Researcher: The target is an anti-sigma factor antagonist from the Bacteroidota/Chlorobiota group.

Target sequence: MEINKKLREGITVIELSGRCEIQDYDNLNEHLNLIVESGEKELILDLSSLHFINSAGLRALIVTVQKMSGAGGRVVFCCVNETIEKLFSITGYAPILQRFDSIEAASAHLKS

Starting minibinder: HPAADHVARRFAAALALLQDQTKKGQYKSRFEGLQREFNGTDSPARKEKIVYKMNILYDFLAPELQ

Here is the predicted structure of the unmutated complex.
Amino acid sequence: MEINKKLREGITVIELSGRCEIQDYDNLNEHLNLIVESGEKELILDLSSLHFINSAGLRALIVTVQKMSGAGGRVVFCCVNETIEKLFSITGYAPILQRFDSIEAASAHLKS
Amino acid sequence: HPAADHVARRFAAALALLQDQTKKGQYKSRFEGLQREFNGTDSPARKEKIVYKMNILYDFLAPELQ
Repeated sequence: MEINKKLREGITVIELSGRCEIQDYDNLNEHLNLIVESGEKELILDLSSLHFINSAGLRALIVTVQKMSGAGGRVVFCCVNETIEKLFSITGYAPILQRFDSIEAASAHLKS
Repeated sequence: HPAADHVARRFAAALALLQDQTKKGQYKSRFEGLQREFNGTDSPARKEKIVYKMNILYDFLAPELQ
């Protein structure tokens, strides 16, 4: 799995690409923890190129949303495919995971 | 389907130990939904995708027992 950090209009974007498997967890968790510890208040998780995620990776995303929310920040997702949407639904976390169809919509929401 | 039978047995055992009755009902309902999807298709590929989701749900249930 590839993890790319970039800025979009002053907002941090973490782009996840490929497959999140057991060996990808430590790297993913490290990137996410650095964002939380940096004190950033807004984060976009771009899942447009993410094709598979295991339980550990999925939990790392959810925990990051919870930690950011507890610190007064906002995390949104964009471009979530049907498979990953189903995982949000069956784990019961869909109501607290804010999602947009595009990075443009996610960015616009966070700037409003 | 051995993988589906395996996760179903592990899920049922874990669910029986869960004390939170609200969470118990939620996990039960979600797994039963996946079982209906599994039984509603003859496609081996679709069955494998459903088993994957069943295992995800189990992995979220198991930590609740502590």

Modeller: All structures and binding changes here are computed predictions, unconfirmed by measurement.

Researcher: True or false: the first trial, L34->F + E37->W + Y52->I + F60->N, weakens binding.

Modeller: True, predicted binding weakens. In the starting binder, L34 rests against target I90 and E37 forms a salt bridge with target K86. Binder Y52 meets target F52 and L87 and hydrogen-bonds to the I53 backbone, while binder F60 sits among target L58, R59, I62, T91 and Y93. The variant has no reliable pose, and the loss cannot be assigned to any one mutation.

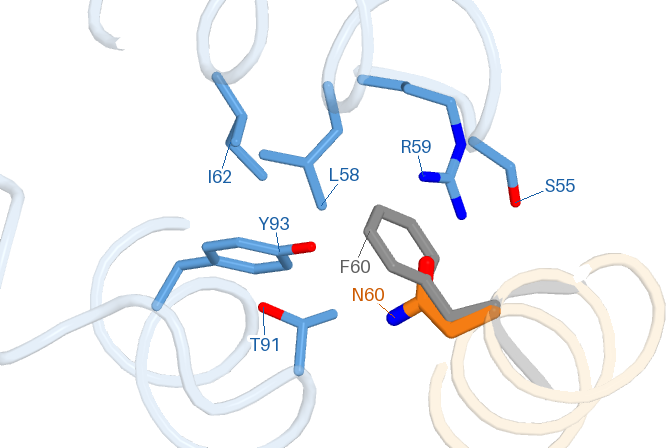
F60->N is overlaid on the earlier pose near target L58, I62 and Y93, with the old side chain gray, the new one orange and target residues blue. In every panel, a dashed line is a polar contact in that particular model; the text counts only contacts that most of the models share.

Researcher: How would you describe the impact of E37->Q + F60->E?

Modeller: Negative, by prediction, so the start remains the running best. Glutamine removes the charge that pairs with target K86, and glutamate brings a carboxylate to the largely nonpolar patch around target L58 and I62. Either could be costly, but the new contacts are uncertain.

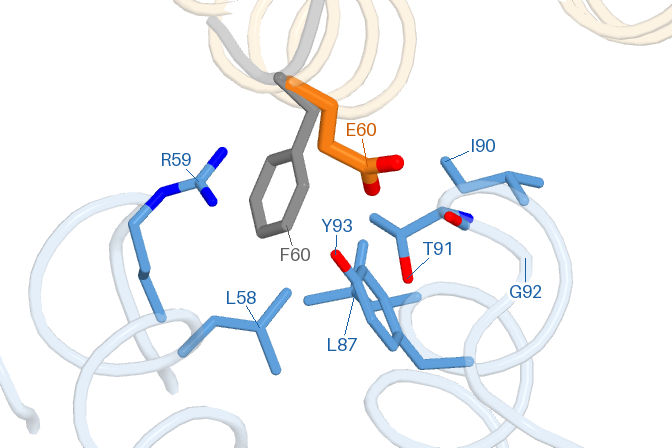
F60->E is overlaid on the earlier pose near target L58, R59 and Y93.

Researcher: Does L34->A + K53->Y hurt binding?

Modeller: No, it is predicted to help greatly, and this becomes the running best. Binder A34 only grazes target I90. Binder K53 lies against target K86 and I90, whereas Y53 lies against K86 and L87. Elsewhere, binder R30 gains contact with target T91, binder K49 hydrogen-bonds to target T83, and binder L57 reaches target I90. Tyrosine may relieve repulsion between the lysines while adding packing surface, though this trial does not separate the mutations.

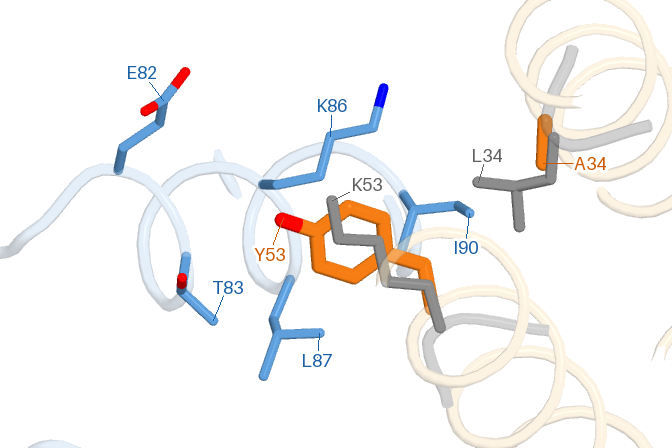
K53->Y + L34->A is shown with target T83, K86, L87 and I90.

Researcher: Is R30->L expected to increase affinity?

Modeller: No, a large decrease is expected. From the binder's second helix, R30 lies along target I90, T91 and G92. With leucine, the binder cannot be placed reliably. Arginine's reach and polar tip may suit this spot, where a target helix gives way to a loop.

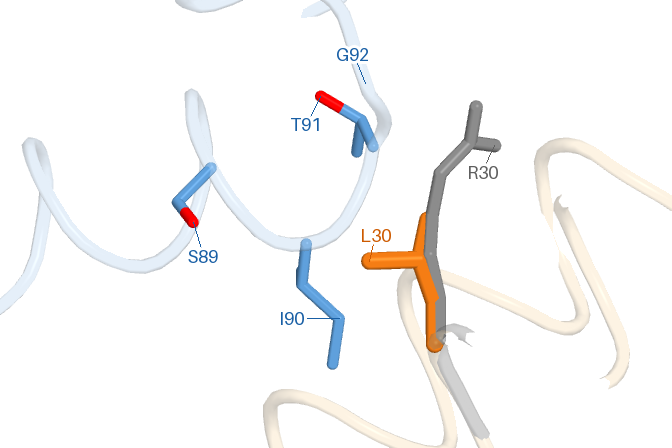
R30->L is overlaid on the earlier pose near target I90, T91 and G92.

Researcher: True or false: R30->K + F60->V makes a weaker binder.

Modeller: True, it is predicted to be much weaker, with no dependable pose. Lysine keeps the charge near target I90 and T91 but lacks arginine's flat guanidinium group. Valine stays hydrophobic but probably cannot span target L58, I62 and Y93 as the ring does. Keeping the general character of both side chains is apparently not enough.

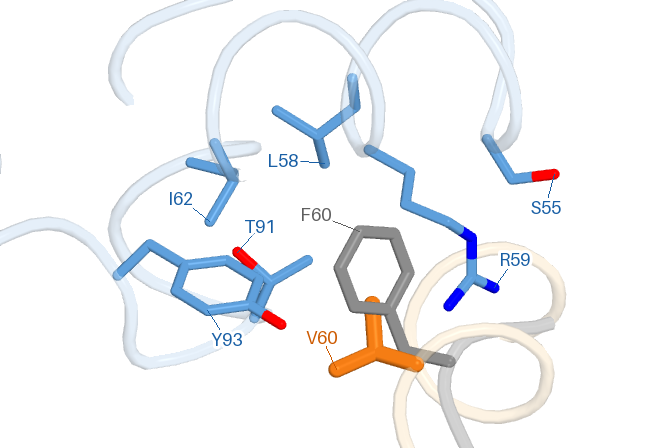
F60->V is shown with target L58, R59, I62 and Y93.

Researcher: What is the impact of E37->K + I56->Q?

Modeller: Strongly negative, the prediction says. Lysine puts a like charge opposite target K86, in place of the salt bridge. I56, on the binder's third helix, nestles against target N54, S55 and L87, where glutamine might bury an unsatisfied amide. Both explanations are inferences, since the variant's placement is unresolved.

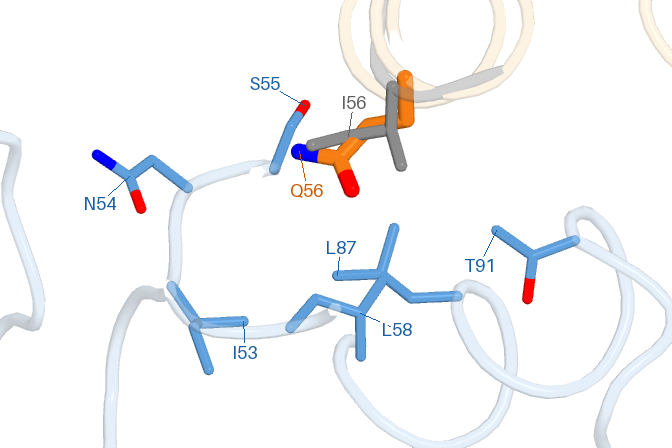
I56->Q is overlaid on the earlier pose near target N54, S55 and L87.

Researcher: Does P63->A hurt binding?

Modeller: No, it helps predicted binding, and A63 joins A34 and Y53 in the running best. This position lies late in the binder's third helix, where proline and alanine alike only brush target R59. The contacts do not explain the gain.

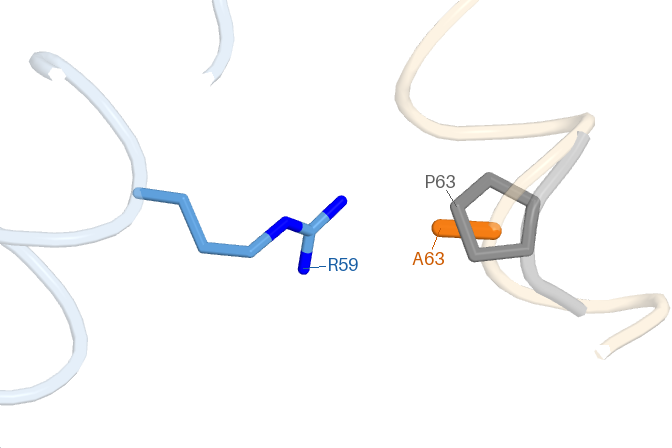
P63->A is shown with target R59.

Researcher: Is A62->R expected to raise affinity?

Modeller: No, a decrease is expected. Neither alanine nor arginine keeps a steady hold on the target from this third-helix position, so the contacts leave the loss unexplained.

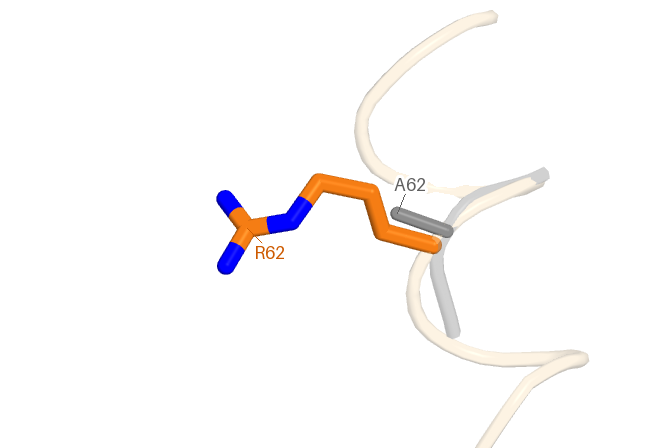
A62->R is shown with no target residue close enough to draw.

Researcher: True or false: D59->A weakens binding.

Modeller: True, and the predicted loss is large. Binder D59 sits against target S55 and hydrogen-bonds to it. Alanine's methyl group cannot make that bond, and no convincing pose emerges. As the only mutation in this trial, it suggests that this polar contact helps anchor the third helix.

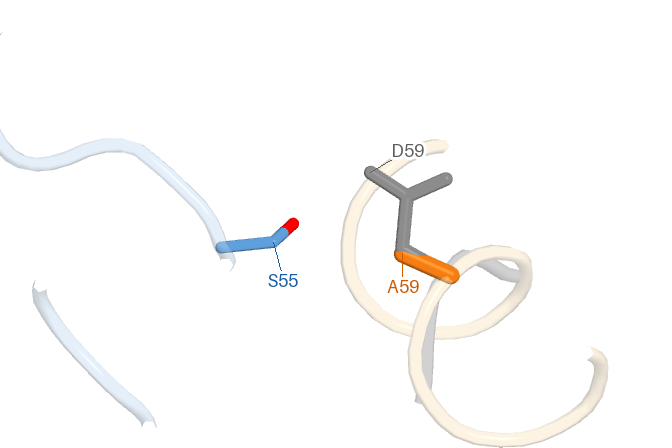
D59->A is overlaid on the earlier pose beside target S55.

Researcher: How would you describe the impact of R30->L + E37->Y + L57->I + F60->H?

Modeller: Strongly negative in the prediction, and the binder shifts. Its L30 meets target K86 and I90 instead of I90 and T91, Y37 loses the salt bridge, and I57 loses target I90. Binder H60 gives up target R59, I62, T91 and Y93, lying against N54, S55, L58 and L87 and hydrogen-bonding to the I53 backbone.

Binder Y52 loses that same backbone bond and its contact with target L87, moving to target R19 and E21. Binder K49 releases target T83, while binder Y27 reaches target I90. The new contacts apparently do not make up for the old.

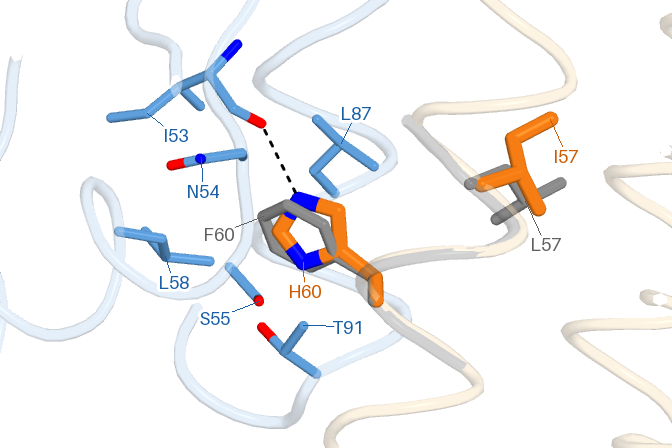
F60->H + L57->I is shown near target I53, S55, L58 and L87, with the old binder overlaid on the new pose.

Researcher: Does R30->T + R46->Y + I56->S + D59->H hurt binding?

Modeller: Yes, it is predicted to hurt badly. Binder R46 has no lasting target contact, but the other mutations shorten the side chains facing target I90 and L87 and replace the aspartate bonded to target S55. Lost packing and hydrogen bonding are plausible causes, although there is no trustworthy pose to inspect.

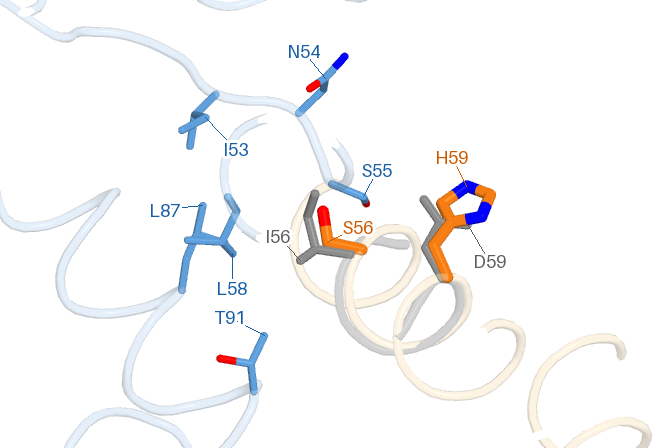
I56->S + D59->H is overlaid on the earlier pose near target N54, S55 and L87.

Researcher: Is A34->L + Y53->D + I56->M + L57->V expected to increase affinity?

Modeller: No, a large drop is expected, and the binding arrangement is uncertain. Leucine restores bulk near target I90, while valine shortens another side chain touching it. Aspartate removes the ring against target K86 and L87, and methionine replaces a branched side chain with a flexible one beside target N54 and S55. Packing may suffer, but no mutation is isolated.

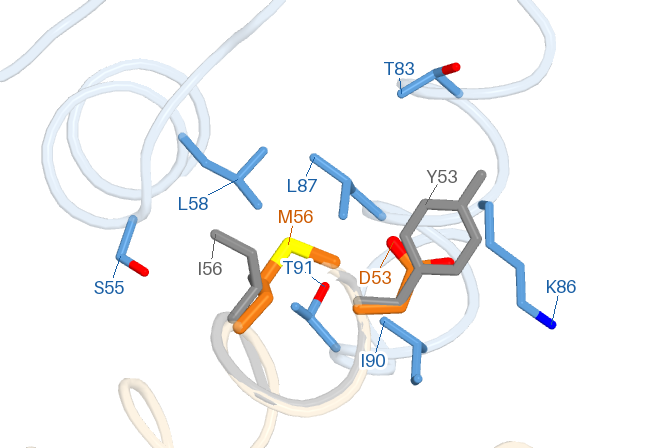
I56->M + Y53->D is overlaid on the earlier pose near target S55, K86 and L87.

Researcher: True or false: I56->T makes a weaker binder.

Modeller: True, modelled binding is far weaker, with no settled pose. Threonine keeps isoleucine's branching but is smaller and carries a hydroxyl. The space between target N54, S55 and L87 therefore seems to need nonpolar bulk, which also fits the losses in the glutamine and serine trials.

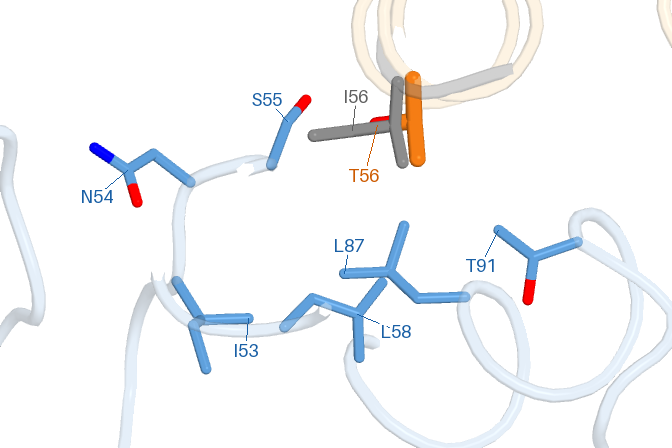
I56->T is overlaid on the earlier pose near target N54, S55 and L87.

Researcher: What impact does L57->F have?

Modeller: A negative one is predicted. Binder L57 touches target I90, and phenylalanine extends that contact to T91. Meanwhile, binder R30 loses its own contact with target T91. The larger ring may crowd this corner of the interface, so reaching more of the target need not mean a better fit.

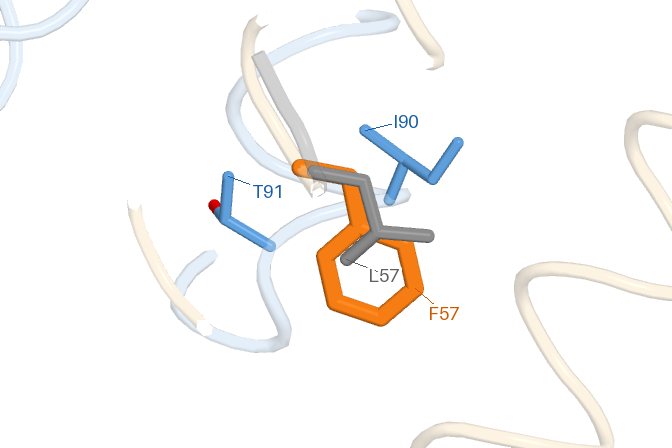
L57->F is shown with target I90 and T91.

Researcher: Does R30->M + K49->H + I56->E + L57->I hurt binding?

Modeller: Yes, computed binding falls sharply, and the new contacts cannot be established. The mutations alter the side chains against target I90 and T91, replace the lysine bonded to target T83, and bring a charge toward target L87. The single mutations at binder positions 30 and 56 make those sites likely contributors.

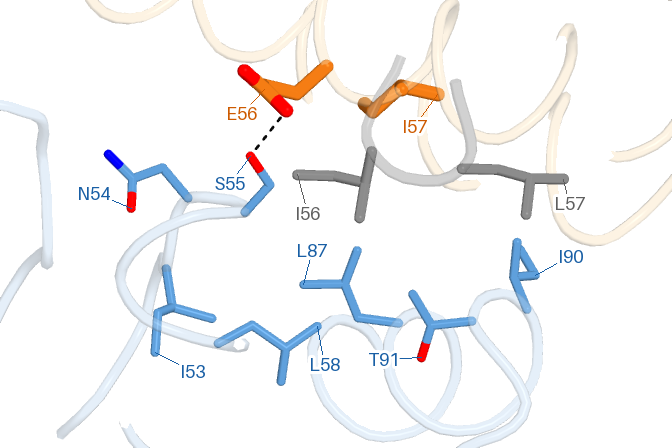
I56->E + L57->I is shown with target N54, S55, L87 and I90.

Researcher: Is Q19->E + A34->L + A62->M + A63->P expected to increase affinity?

Modeller: Yes, an increase is expected, and this becomes the running best. Restored binder L34 presses against target I90, which alanine only grazes. Binder Y53 also gains target I90 and binder F60 gains target S55, although binder R30 loses its packing against target T91. The binder's loop position 19 and helical position 62 make no steady target contact before or after, and restored P63 skims target R59 as alanine does. Fuller packing around target I90 may explain the gain, but no single mutation can be credited.

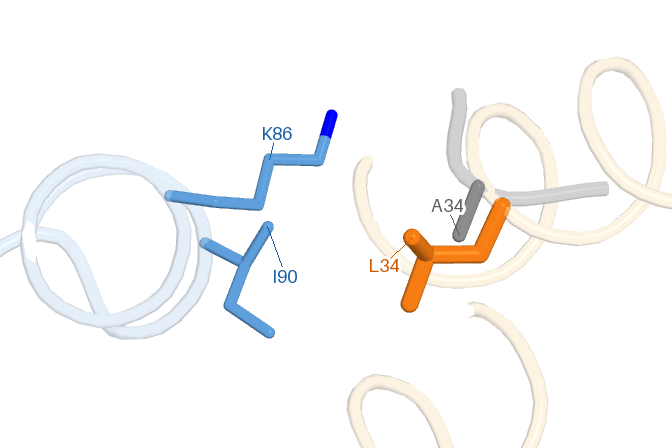
A34->L is shown with target K86 and I90.

Researcher: True or false: D59->S + F60->R weakens binding.

Modeller: True, predicted binding is far weaker, and no clear pose remains. Serine may be too short to reproduce aspartate's hydrogen bond to target S55. Arginine replaces the ring among target L58, I62 and Y93 with a positive charge, which target R59 could also repel.

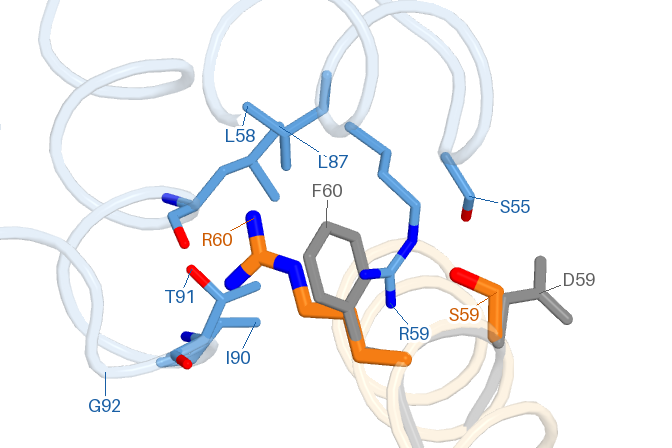
F60->R + D59->S is overlaid on the earlier pose near target S55, L58 and R59.

Researcher: Which design is best overall?

Modeller: The one carrying Q19->E + K53->Y + A62->M relative to the start, with positions 34 and 63 back at their original residues. It is predicted to bind far better than the start, and its interface is modelled with confidence.

Final sequence: HPAADHVARRFAAALALLEDQTKKGQYKSRFEGLQREFNGTDSPARKEKIVYYMNILYDFLMPELQ

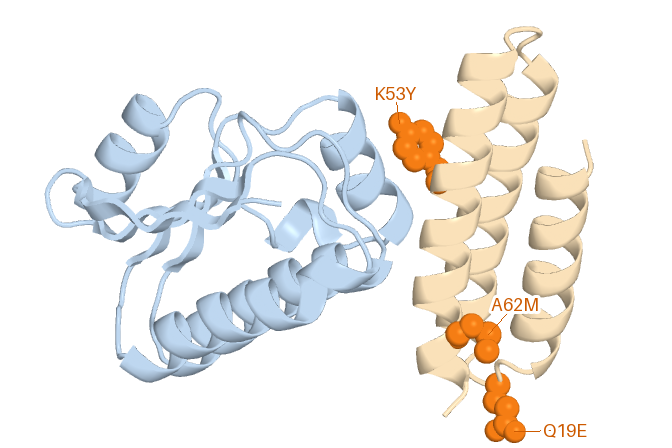
The final complex shows the target in pale blue and the binder in pale orange, with side chains that differ from the start as orange spheres.

Researcher: What does this target want from a binder?

Modeller: The predictions favor a hydrophobic face on the binder's third helix. That means phenylalanine at 60 against target L58, I62 and Y93, isoleucine at 56 against target N54, S55 and L87, and leucine at 57 against target I90. Tyrosines at binder positions 52 and 53 add packing on target L87, though neither is tested alone.

They also favor aspartate at binder position 59, bonded to target S55, and arginine at 30, which in the final model touches target I90 and hydrogen-bonds to the T91 backbone. Binder L34 on target I90, binder E37 with target K86 and binder K49 with target T83 complete the interface, with less direct evidence.

They disfavor small, polar or charged replacements at binder positions 56 and 60, losing R30 or D59, phenylalanine at 57, and arginine at 62.